Reshaping a minibinder for a PilZ domain

The surface this binder covers is a patch of strands and loops, where nonpolar side chains lie beside an arginine-rich stretch near the start of the chain. It belongs to a PilZ domain-containing protein from an unclassified Candidatus Omnitrophota bacterium. Every structure and binding outcome here is a computer prediction, and none comes from an experiment.

Target sequence: MGIRKSDSERRRSVRIFEELPFVIDHQGYEVQAKSVNISNNGVRCLIDRDIPLMTQLDIVFSLPVVVNFSSKEKIVKAKGVIVRKEEDAASDRFFVAIYFSDIKPKDQKVLNEFIAYRLKLN

Starting binder, a helical chain of 87 residues: MSESSEEIYREFLEAFQGGDFSKLYDFLENLAQNPELLEVFEKLLGNEDGFREFLREEMDDEEEEFIEVLEEAIKEARKRRRRRRKQ

Modelled complex:
């Protein structure tokens, strides 16, 4: 099947390429992470700990969101699954892609609004 | 997630990345025997549209084939696990 889906069928959450610090909880240990890019559905980031593929993680973002012309930090919690992992042997770090497998609607709305706002600043 | 679960998924992912699909049958068999990994895959496909959108960004137009294999593997794993419990 070589025919691509229509543009409307291929629509997806847009990724923003922004370095956002966030926290991953793995087996009770906190891992500091920094995004390479993020979307409504997941994050690609760099971590310095080897976490197995398909591991479910607890994730916490503190997002600077503009409310009434001032920036406020809002907490977004999600569960994620590592679905891709590439070792950077030169630095002993790992590029991982994490899909947000569980996120409450309220937190999803905050994330979506953050991304939409950042896209408008382009 | 266990070391064996990661290795099963890693070999599958590497096969997709390298274009060597001869191991897809082995992946199906290994998944049926690994309920931990099966449960994670079921969670991923619980919101199939979200996962598809995520993979589209990550896998450059190969996400449909990847998801098709996962959906079939889950169906086969569930059939095989049900038959074992009846016996």
């Amino acid at each position: 099947m070589g025919i691509r889906k229509s543009d409307s069928e291929r629509r997806r959450s847009v990724r923003i390429f922004e370095e956002l610090p966030f926290v991953i909880d793995h087996q009770g240990y906190e891992v500091q992470a920094k995004s390479v890019n993020i979307s409504n559905n997941g994050v690609r980031c760099l971590i310095d700990r080897d976490i197995p593929l398909m591991t479910q993680l607890d994730i916490v973002f503190s997002l600077p969101v503009v409310v009434n012309f001032s920036s406020k930090e809002k907490i977004v919690k999600a569960k994620g699954v590592i679905v891709r992992k590439e070792e950077d042997a030169a630095s002993d770090r790992f590029f991982v892609a994490i899909y947000f497998s569980d996120i409450k609607p309220k937190d999803q709305k905050v994330l979506n609004e953050f991304i939409a706002y950042r896209l408008k600043l382009n | 997630m266990s070391e064996s679960s990661e290795e099963i998924y890693r070999e599958f992912l590497e096969a997709f990345q390298g274009g060597d699909f001869s191991k897809l049958y082995d992946f199906l068999e290994n998944l049926a025997q690994n309920p931990e990994l099966l449960e994670v895959f079921e969670k991923l496909l619980g919101n199939e549209d979200g996962f598809r959108e995520f993979l589209r960004e990550e896998m450059d137009d190969e996400e449909e084939e990847f998801i098709e294999v996962l959906e079939e593997a889950i169906k086969e794993a569930r059939k095989r696990r049900r038959r074992r419990r009846k016996q």

At the outset, the binder's first and third helices meet the target around L53, M54 and V81. Its fourth helix reaches target Y99 and the arginines R12, R15 and R44. Each round alters the current lead, initially this starting design, and is judged against it. All changes are in the binder.

Round 1. Q: What does Q17F/K43R/L44N do to the first and third helices? A: It is predicted to diminish binding sharply, and the starting design stays. L44 packs against target V81 and Y99, whereas N44 only grazes the surface, and R43 finds no steady partner. F17 does settle on target V83 and R84, but the binder shifts and its M1 leaves target M54 and T55. Putting a polar amide where leucine covers a nonpolar patch is a plausible cause, though the other changes may contribute.

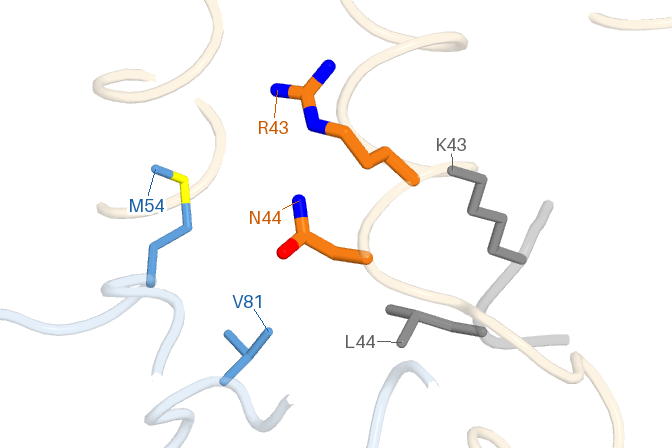
L44N and K43R near target M54 and V81, with the old binder laid onto the new pose; old side chains are gray, new ones orange and target residues blue. Here and below, any dashes link polar atoms that lie close in one sampled model; only those that persist from model to model count as bonds in the text.

Round 2. Q: How does the binder fare with L13N/L37F? A: It is expected to be a far weaker binder, and both changes are dropped. In the lead, L13 brushes target V83 and R84, while L37 rests on target M54. The variant has no reliable docked position, so its contacts cannot be read. Asparagine may disturb the binder's own packing, or the phenyl ring may crowd the methionine.

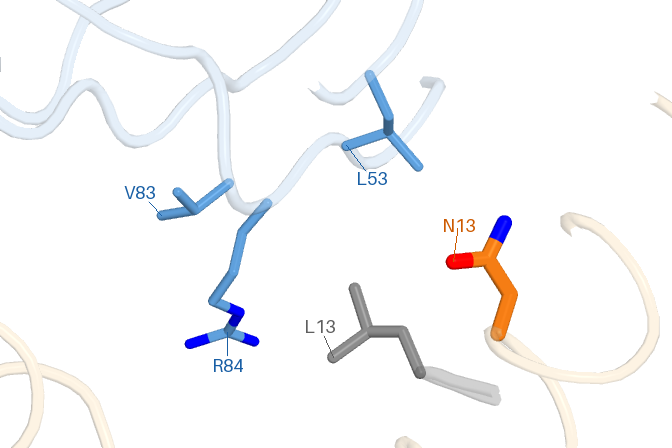
L13N beside target L53, V83 and R84, with the variant laid onto the earlier design's pose.

Round 3. Q: What about a pair of tyrosines, M1Y/F51Y? A: The pair comes out far behind in the prediction and is set aside. The binder's M1 lies on target M54 and T55, and F51 packs on target Y99 with a backbone hydrogen bond as well. With the tyrosines, the placement of the binder becomes uncertain. Both add bulk and a hydroxyl at existing contacts, but this round cannot separate their effects.

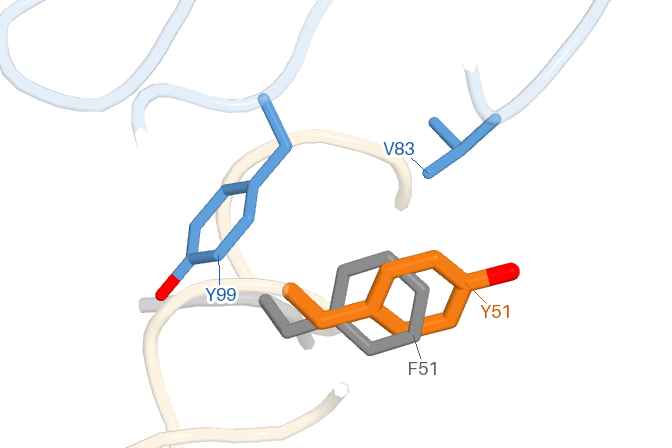
F51Y alongside target V83 and Y99.

Round 4. Q: What happens with E57N/I74V, in the fourth and fifth helices? A: This is predicted to boost binding, and it becomes the current lead. E57 forms salt bridges with target R12 and R15. N57 gives them up, but still packs on R15 and hydrogen bonds to the backbone of target S13. Next door, the binder's R56 gains hydrogen bonds to target R11 and R12, and farther off K43 pairs with target D102. A short neutral amide may let this helix sit better against the loop. Position 74 has no steady contact with either side chain, although an indirect effect is possible.

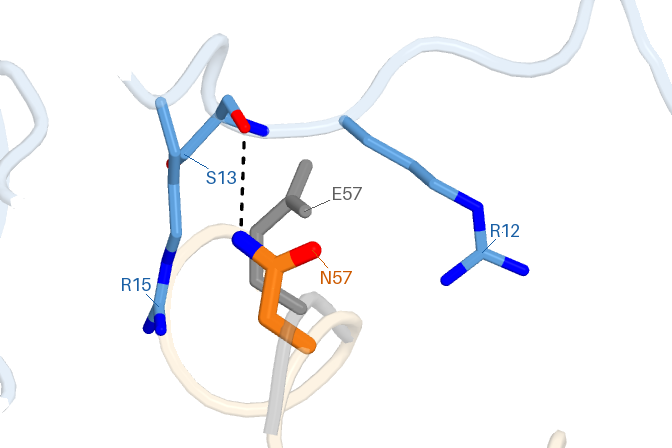
E57N with target R12, S13 and R15.

Round 5. Q: Where does E6D/L13Q/E53D leave the design? A: Far behind the current lead in the prediction, so nothing is kept. D6 retains the glutamate's salt bridge to target K85 and hydrogen bond to the L53 backbone, but no longer packs on L53. Q13 skims the target, and D53 adds a hydrogen bond to target S13. Meanwhile the binder's M1 loses target M54 and T55. The shorter acid may loosen this end of the first helix, or glutamine may be a poor stand-in for leucine.

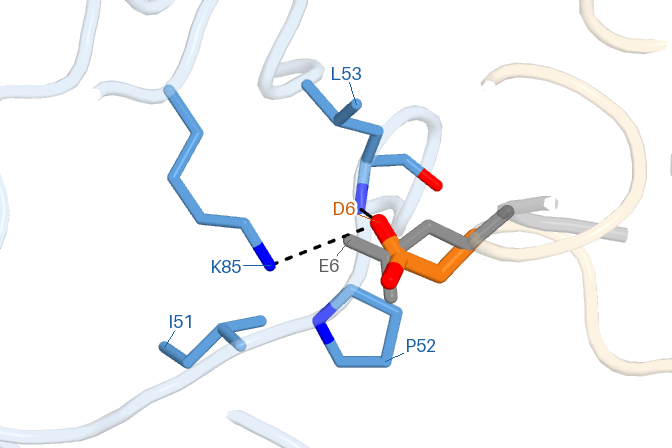
E6D near target I51, P52, L53 and K85.

Round 6. Q: How does F41L/F51P/E53K turn out? A: It is expected to hurt binding badly, and the lead is unchanged. In the lead, F41 touches target M54, F51 sits on target Y99, and E53 hydrogen bonds to target N41. The variant cannot be placed with confidence. It removes two aromatic rings, puts proline in a helix and brings a positive charge toward the target's arginines, any of which could be responsible.

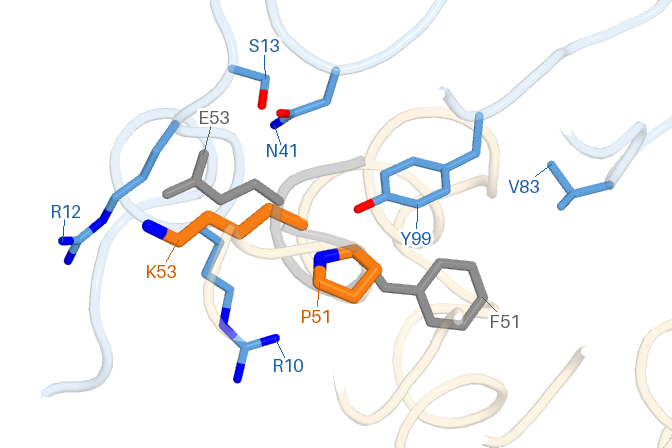
E53K and F51P with target residues including R12, N41 and Y99.

Round 7. Q: What is the effect of E6D/N57G? A: A much weaker binder is expected, and the pair is discarded. The binder shifts, leaving D6 without the glutamate's hold on target P52, L53 and K85, and G57 without the asparagine's contacts to target S13 and R15. The binder's M1 and Y9 also lose packing. Glycine offers no side chain and tends to destabilize helices. E6D has now appeared in two steep declines, which casts suspicion on it without isolating it.

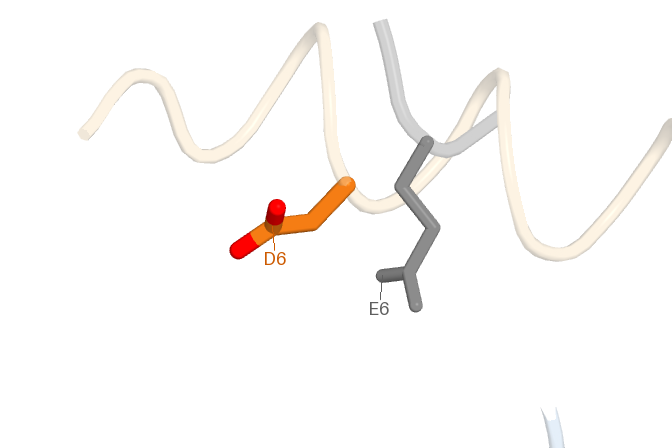
E6D, with the old binder laid onto the new pose and no target residue near enough to draw.

Round 8. Q: How does the third helix take L37G/F41Y? A: Binding is predicted to diminish greatly, so the lead stays. L37 and F41 both pack against target M54, and after the changes no trustworthy pose emerges. Glycine strips away part of that nonpolar cover, while tyrosine adds a hydroxyl that needs a partner. Together with round 2, this suggests a close fit around the methionine, though the binder's own fold could also be suffering.

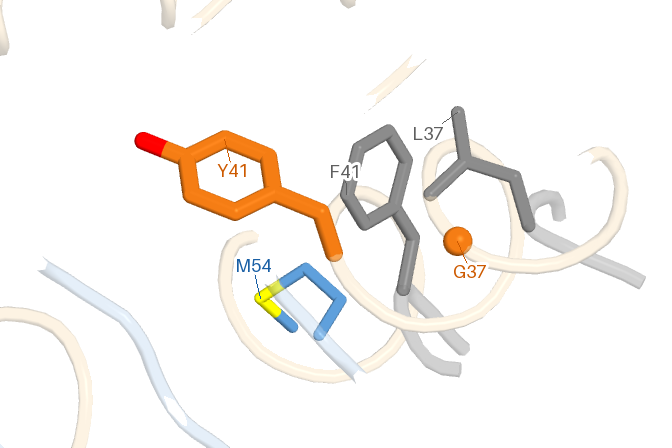
F41Y and L37G around target M54.

Round 9. Q: What comes of exchanging acids with D49E/E64D? A: The exchange comes out ahead in the prediction and is carried forward as the current lead. Neither position, in the fourth and fifth helices respectively, touches the target steadily before or after. Elsewhere, the binder's Y9 regains packing on target V83 that it lost in round 4, while R56 loses its hydrogen bonds to target R11 and R12. These contacts do not clearly explain the gain.

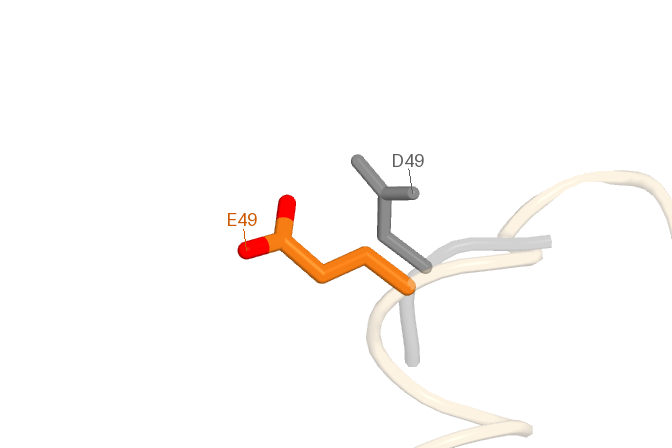
D49E, with no target residue close enough to be shown.

Round 10. Q: And Y9S/K75A, in the first and fifth helices? A: This is expected to hurt binding severely and is not adopted. Y9 packs on target L53, M54 and V83 and hydrogen bonds to the V83 backbone. S9 keeps none of this, and the binder's E6 and R10 lose their grip on target L53 too. Position 75 has no steady contact either way, so the likelier cause is that serine is too small to span the patch, despite having a hydroxyl of its own.

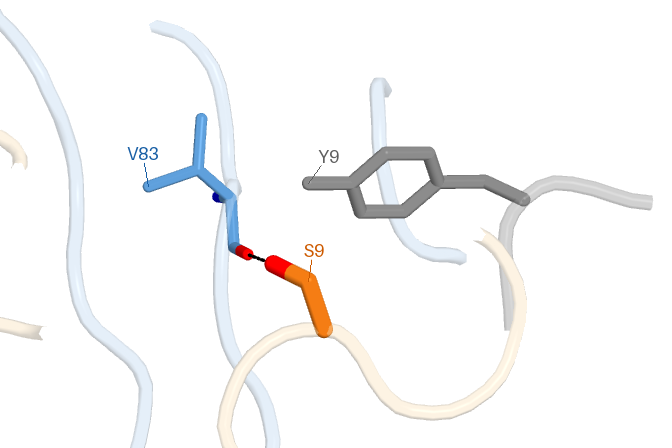
Y9S near target V83, with the old binder laid onto the new pose.

Round 11. Q: What does the prediction make of L13E/E53Q/F54L? A: The variant falls far behind, and the current lead holds. The binder's F54 nestles among target N41, G42, V83, A97, I98 and Y99, with E53 hydrogen bonding to target S13 and N41, and L13 lightly touching target V83. No dependable pose remains after the changes. Leucine may underfill the site that phenylalanine occupies, but a charge at position 13 could also be costly.

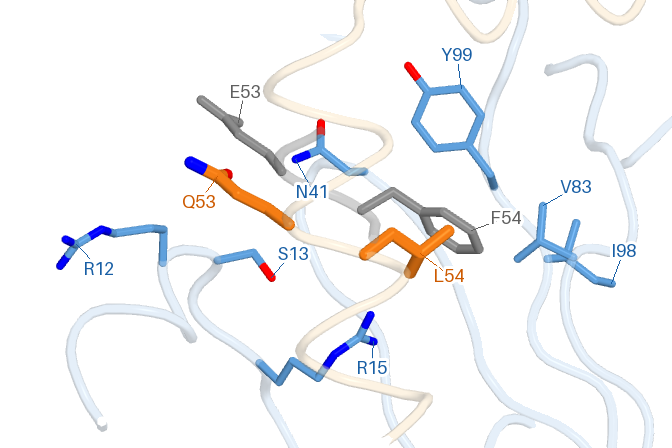
F54L and E53Q with target residues including S13, N41, V83, I98 and Y99.

Round 12. Q: What about L13A/F54W, with one side chain smaller and one larger? A: It too is expected to be a much weaker binder and is left behind. The model cannot settle on a pose, so nothing shows whether W54 can reproduce the packing of F54 between target G42, V83 and Y99. Failures with both leucine and tryptophan would fit a site sized for phenylalanine. However, both rounds also replace L13, which has little target contact but may support the binder's fold.

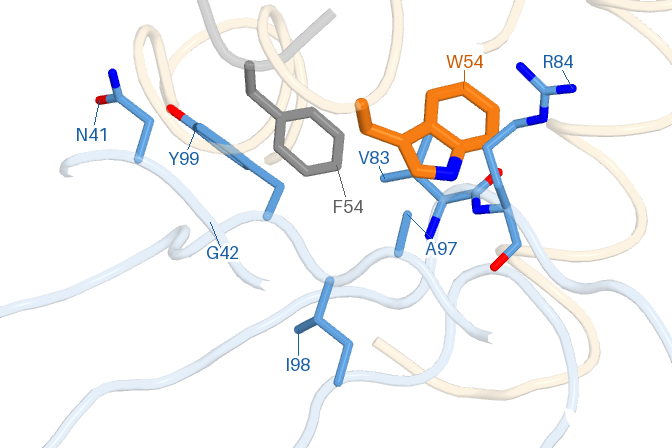
F54W among target N41, G42, V83, A97 and Y99, with the variant laid onto the earlier design's pose.

Round 13. Q: How does K43H/G50W compare with the current lead? A: Predicted binding is about the same, and the lead is retained. G50 scarcely reaches the target, whereas W50 packs on target N40, N41 and Y99 and makes a backbone hydrogen bond with N41. H43 trades the lysine's salt bridge to target D102 for a hydrogen bond. The binder's V40 also loses target V81, and N47 loses its hydrogen bond to target Y99. There appears to be room for a large ring here, but gains and losses may cancel.

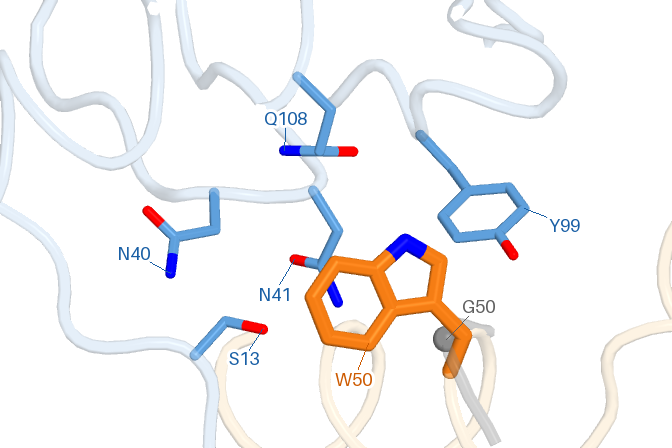
G50W next to target residues including N40, N41 and Y99.

Round 14. Q: What follows from Y9V/F51Y? A: The pair is predicted to diminish binding and is not kept. V9 still packs on target M54 but misses L53 and V83, including the backbone hydrogen bond. Y51 preserves the phenylalanine's contacts with target Y99, though the binder's N47 loses its bond there. As in round 10, a shorter side chain at position 9 is the natural suspect. Since Y51 docks here, M1Y may have been the larger problem in round 3.

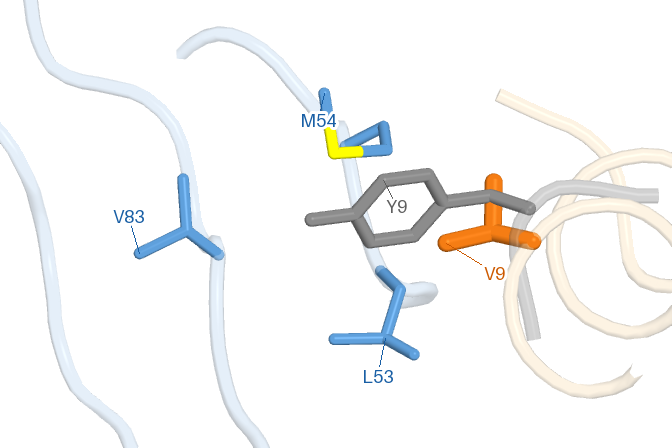
Y9V facing target L53, M54 and V83.

Round 15. Q: What happens when F41I/F51V replaces two rings with branched side chains? A: A weaker binder is expected, and the current lead stands. I41 only just reaches target M54, where F41 packs. V51 still touches target Y99, but the backbone hydrogen bonds to Y99 from binder positions 47 and 51 disappear. The binder's Y9 also lets go of target V83. The smaller side chains, both less suited to helices, may fail to hold these parts of the interface in place.

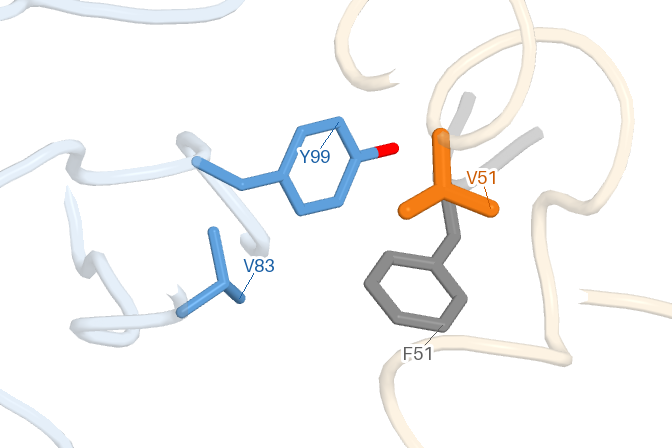
F51V beside target V83 and Y99.

Round 16. Q: How does K43I/E53Q/D60P fare? A: It is expected to help, and all three changes enter the current lead. I43 gives up the salt bridge to target D102 and only brushes target Q56 and S101. Q53 loses the hydrogen bonds to target S13 and N41. Position 60, in the loop after the fourth helix, has no steady contact before or after. Elsewhere, the binder's E58 gains a salt bridge to target R84, and M1 packs on target P52. Proline might stiffen the loop near E58, but the changed residues' own contacts do not account for the improvement.

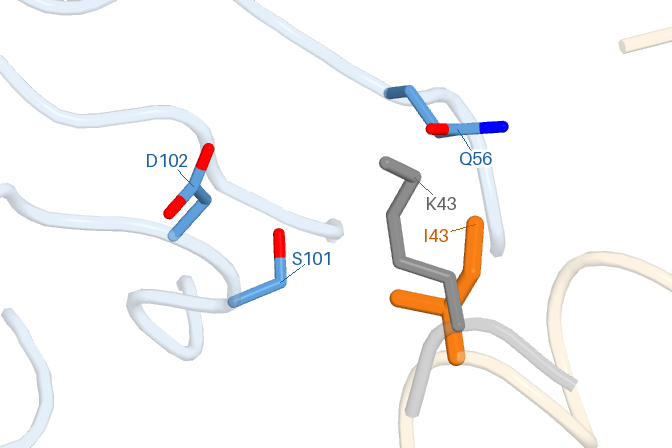
K43I near target Q56, S101 and D102.

Round 17. Q: What does R56K/D61A do at the end of the fourth helix and in the loop beyond? A: The prediction is essentially level, so the lead remains. R56 packs on target R11 and R12, while K56 keeps only R12. A61 loses the aspartate's salt bridge to target R11, and the binder's E58 loses its bridge to target R84. That so little changes suggests these charged contacts are dispensable, perhaps because water competes for them.

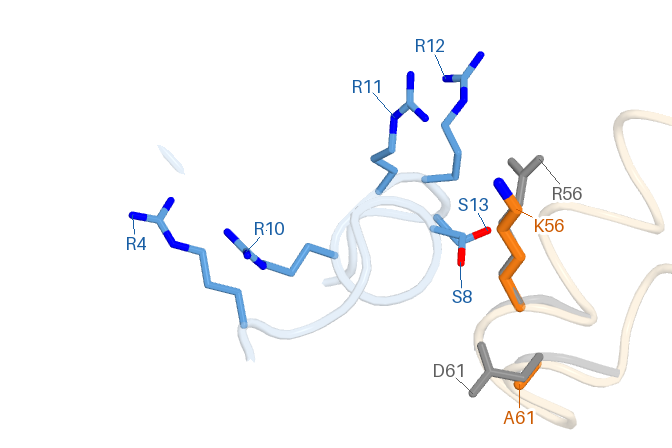
R56K and D61A with target residues including R11 and R12.

The best design overall comes from round 16 and carries K43I/D49E/E53Q/E57N/D60P/E64D/I74V. It is predicted to be a far stronger binder than the start, and its interface is modelled with confidence.

Final sequence: MSESSEEIYREFLEAFQGGDFSKLYDFLENLAQNPELLEVFEILLGNEEGFRQFLRNEMPDEEDEFIEVLEEAVKEARKRRRRRRKQ

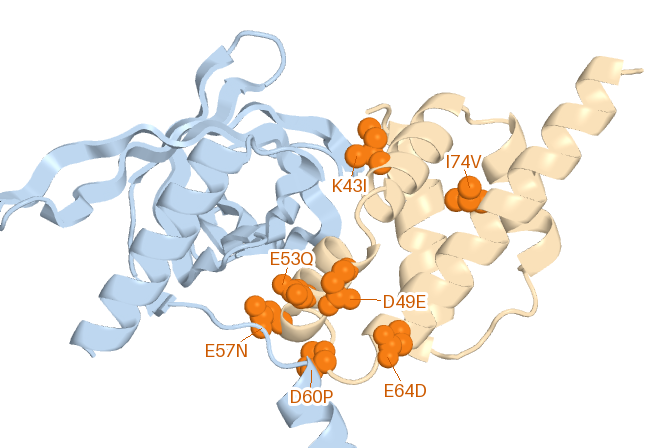
The whole final complex, with the target pale blue, the binder pale orange and side chains that differ from the start as orange spheres.

So what does this target want? No change is tested alone, but the predictions favor keeping a nonpolar and aromatic core. On the binder, that means phenylalanine at 54 among target G42, V83, A97 and Y99, an aromatic ring at 51 against target Y99, and tyrosine at 9 to span target L53 and M54 and bond to the V83 backbone. The binder's M1, L37, V40 and F41 cover target M54, and L44 covers target V81 and Y99.

Around that core, the predictions favor the binder's glutamate at 6 reaching target K85 and asparagine at 57 against target S13 and R15. E58 stays paired with target R44 and R84, although extra salt bridges are no guarantee of better predicted binding. Binder positions 43, 50, 53, 56 and 61 appear more forgiving. The predictions argue against shrinking Y9 or E6, resizing F54, replacing L13, making L44 polar, disturbing the cover over target M54, and putting glycine or proline at helical positions that touch the target.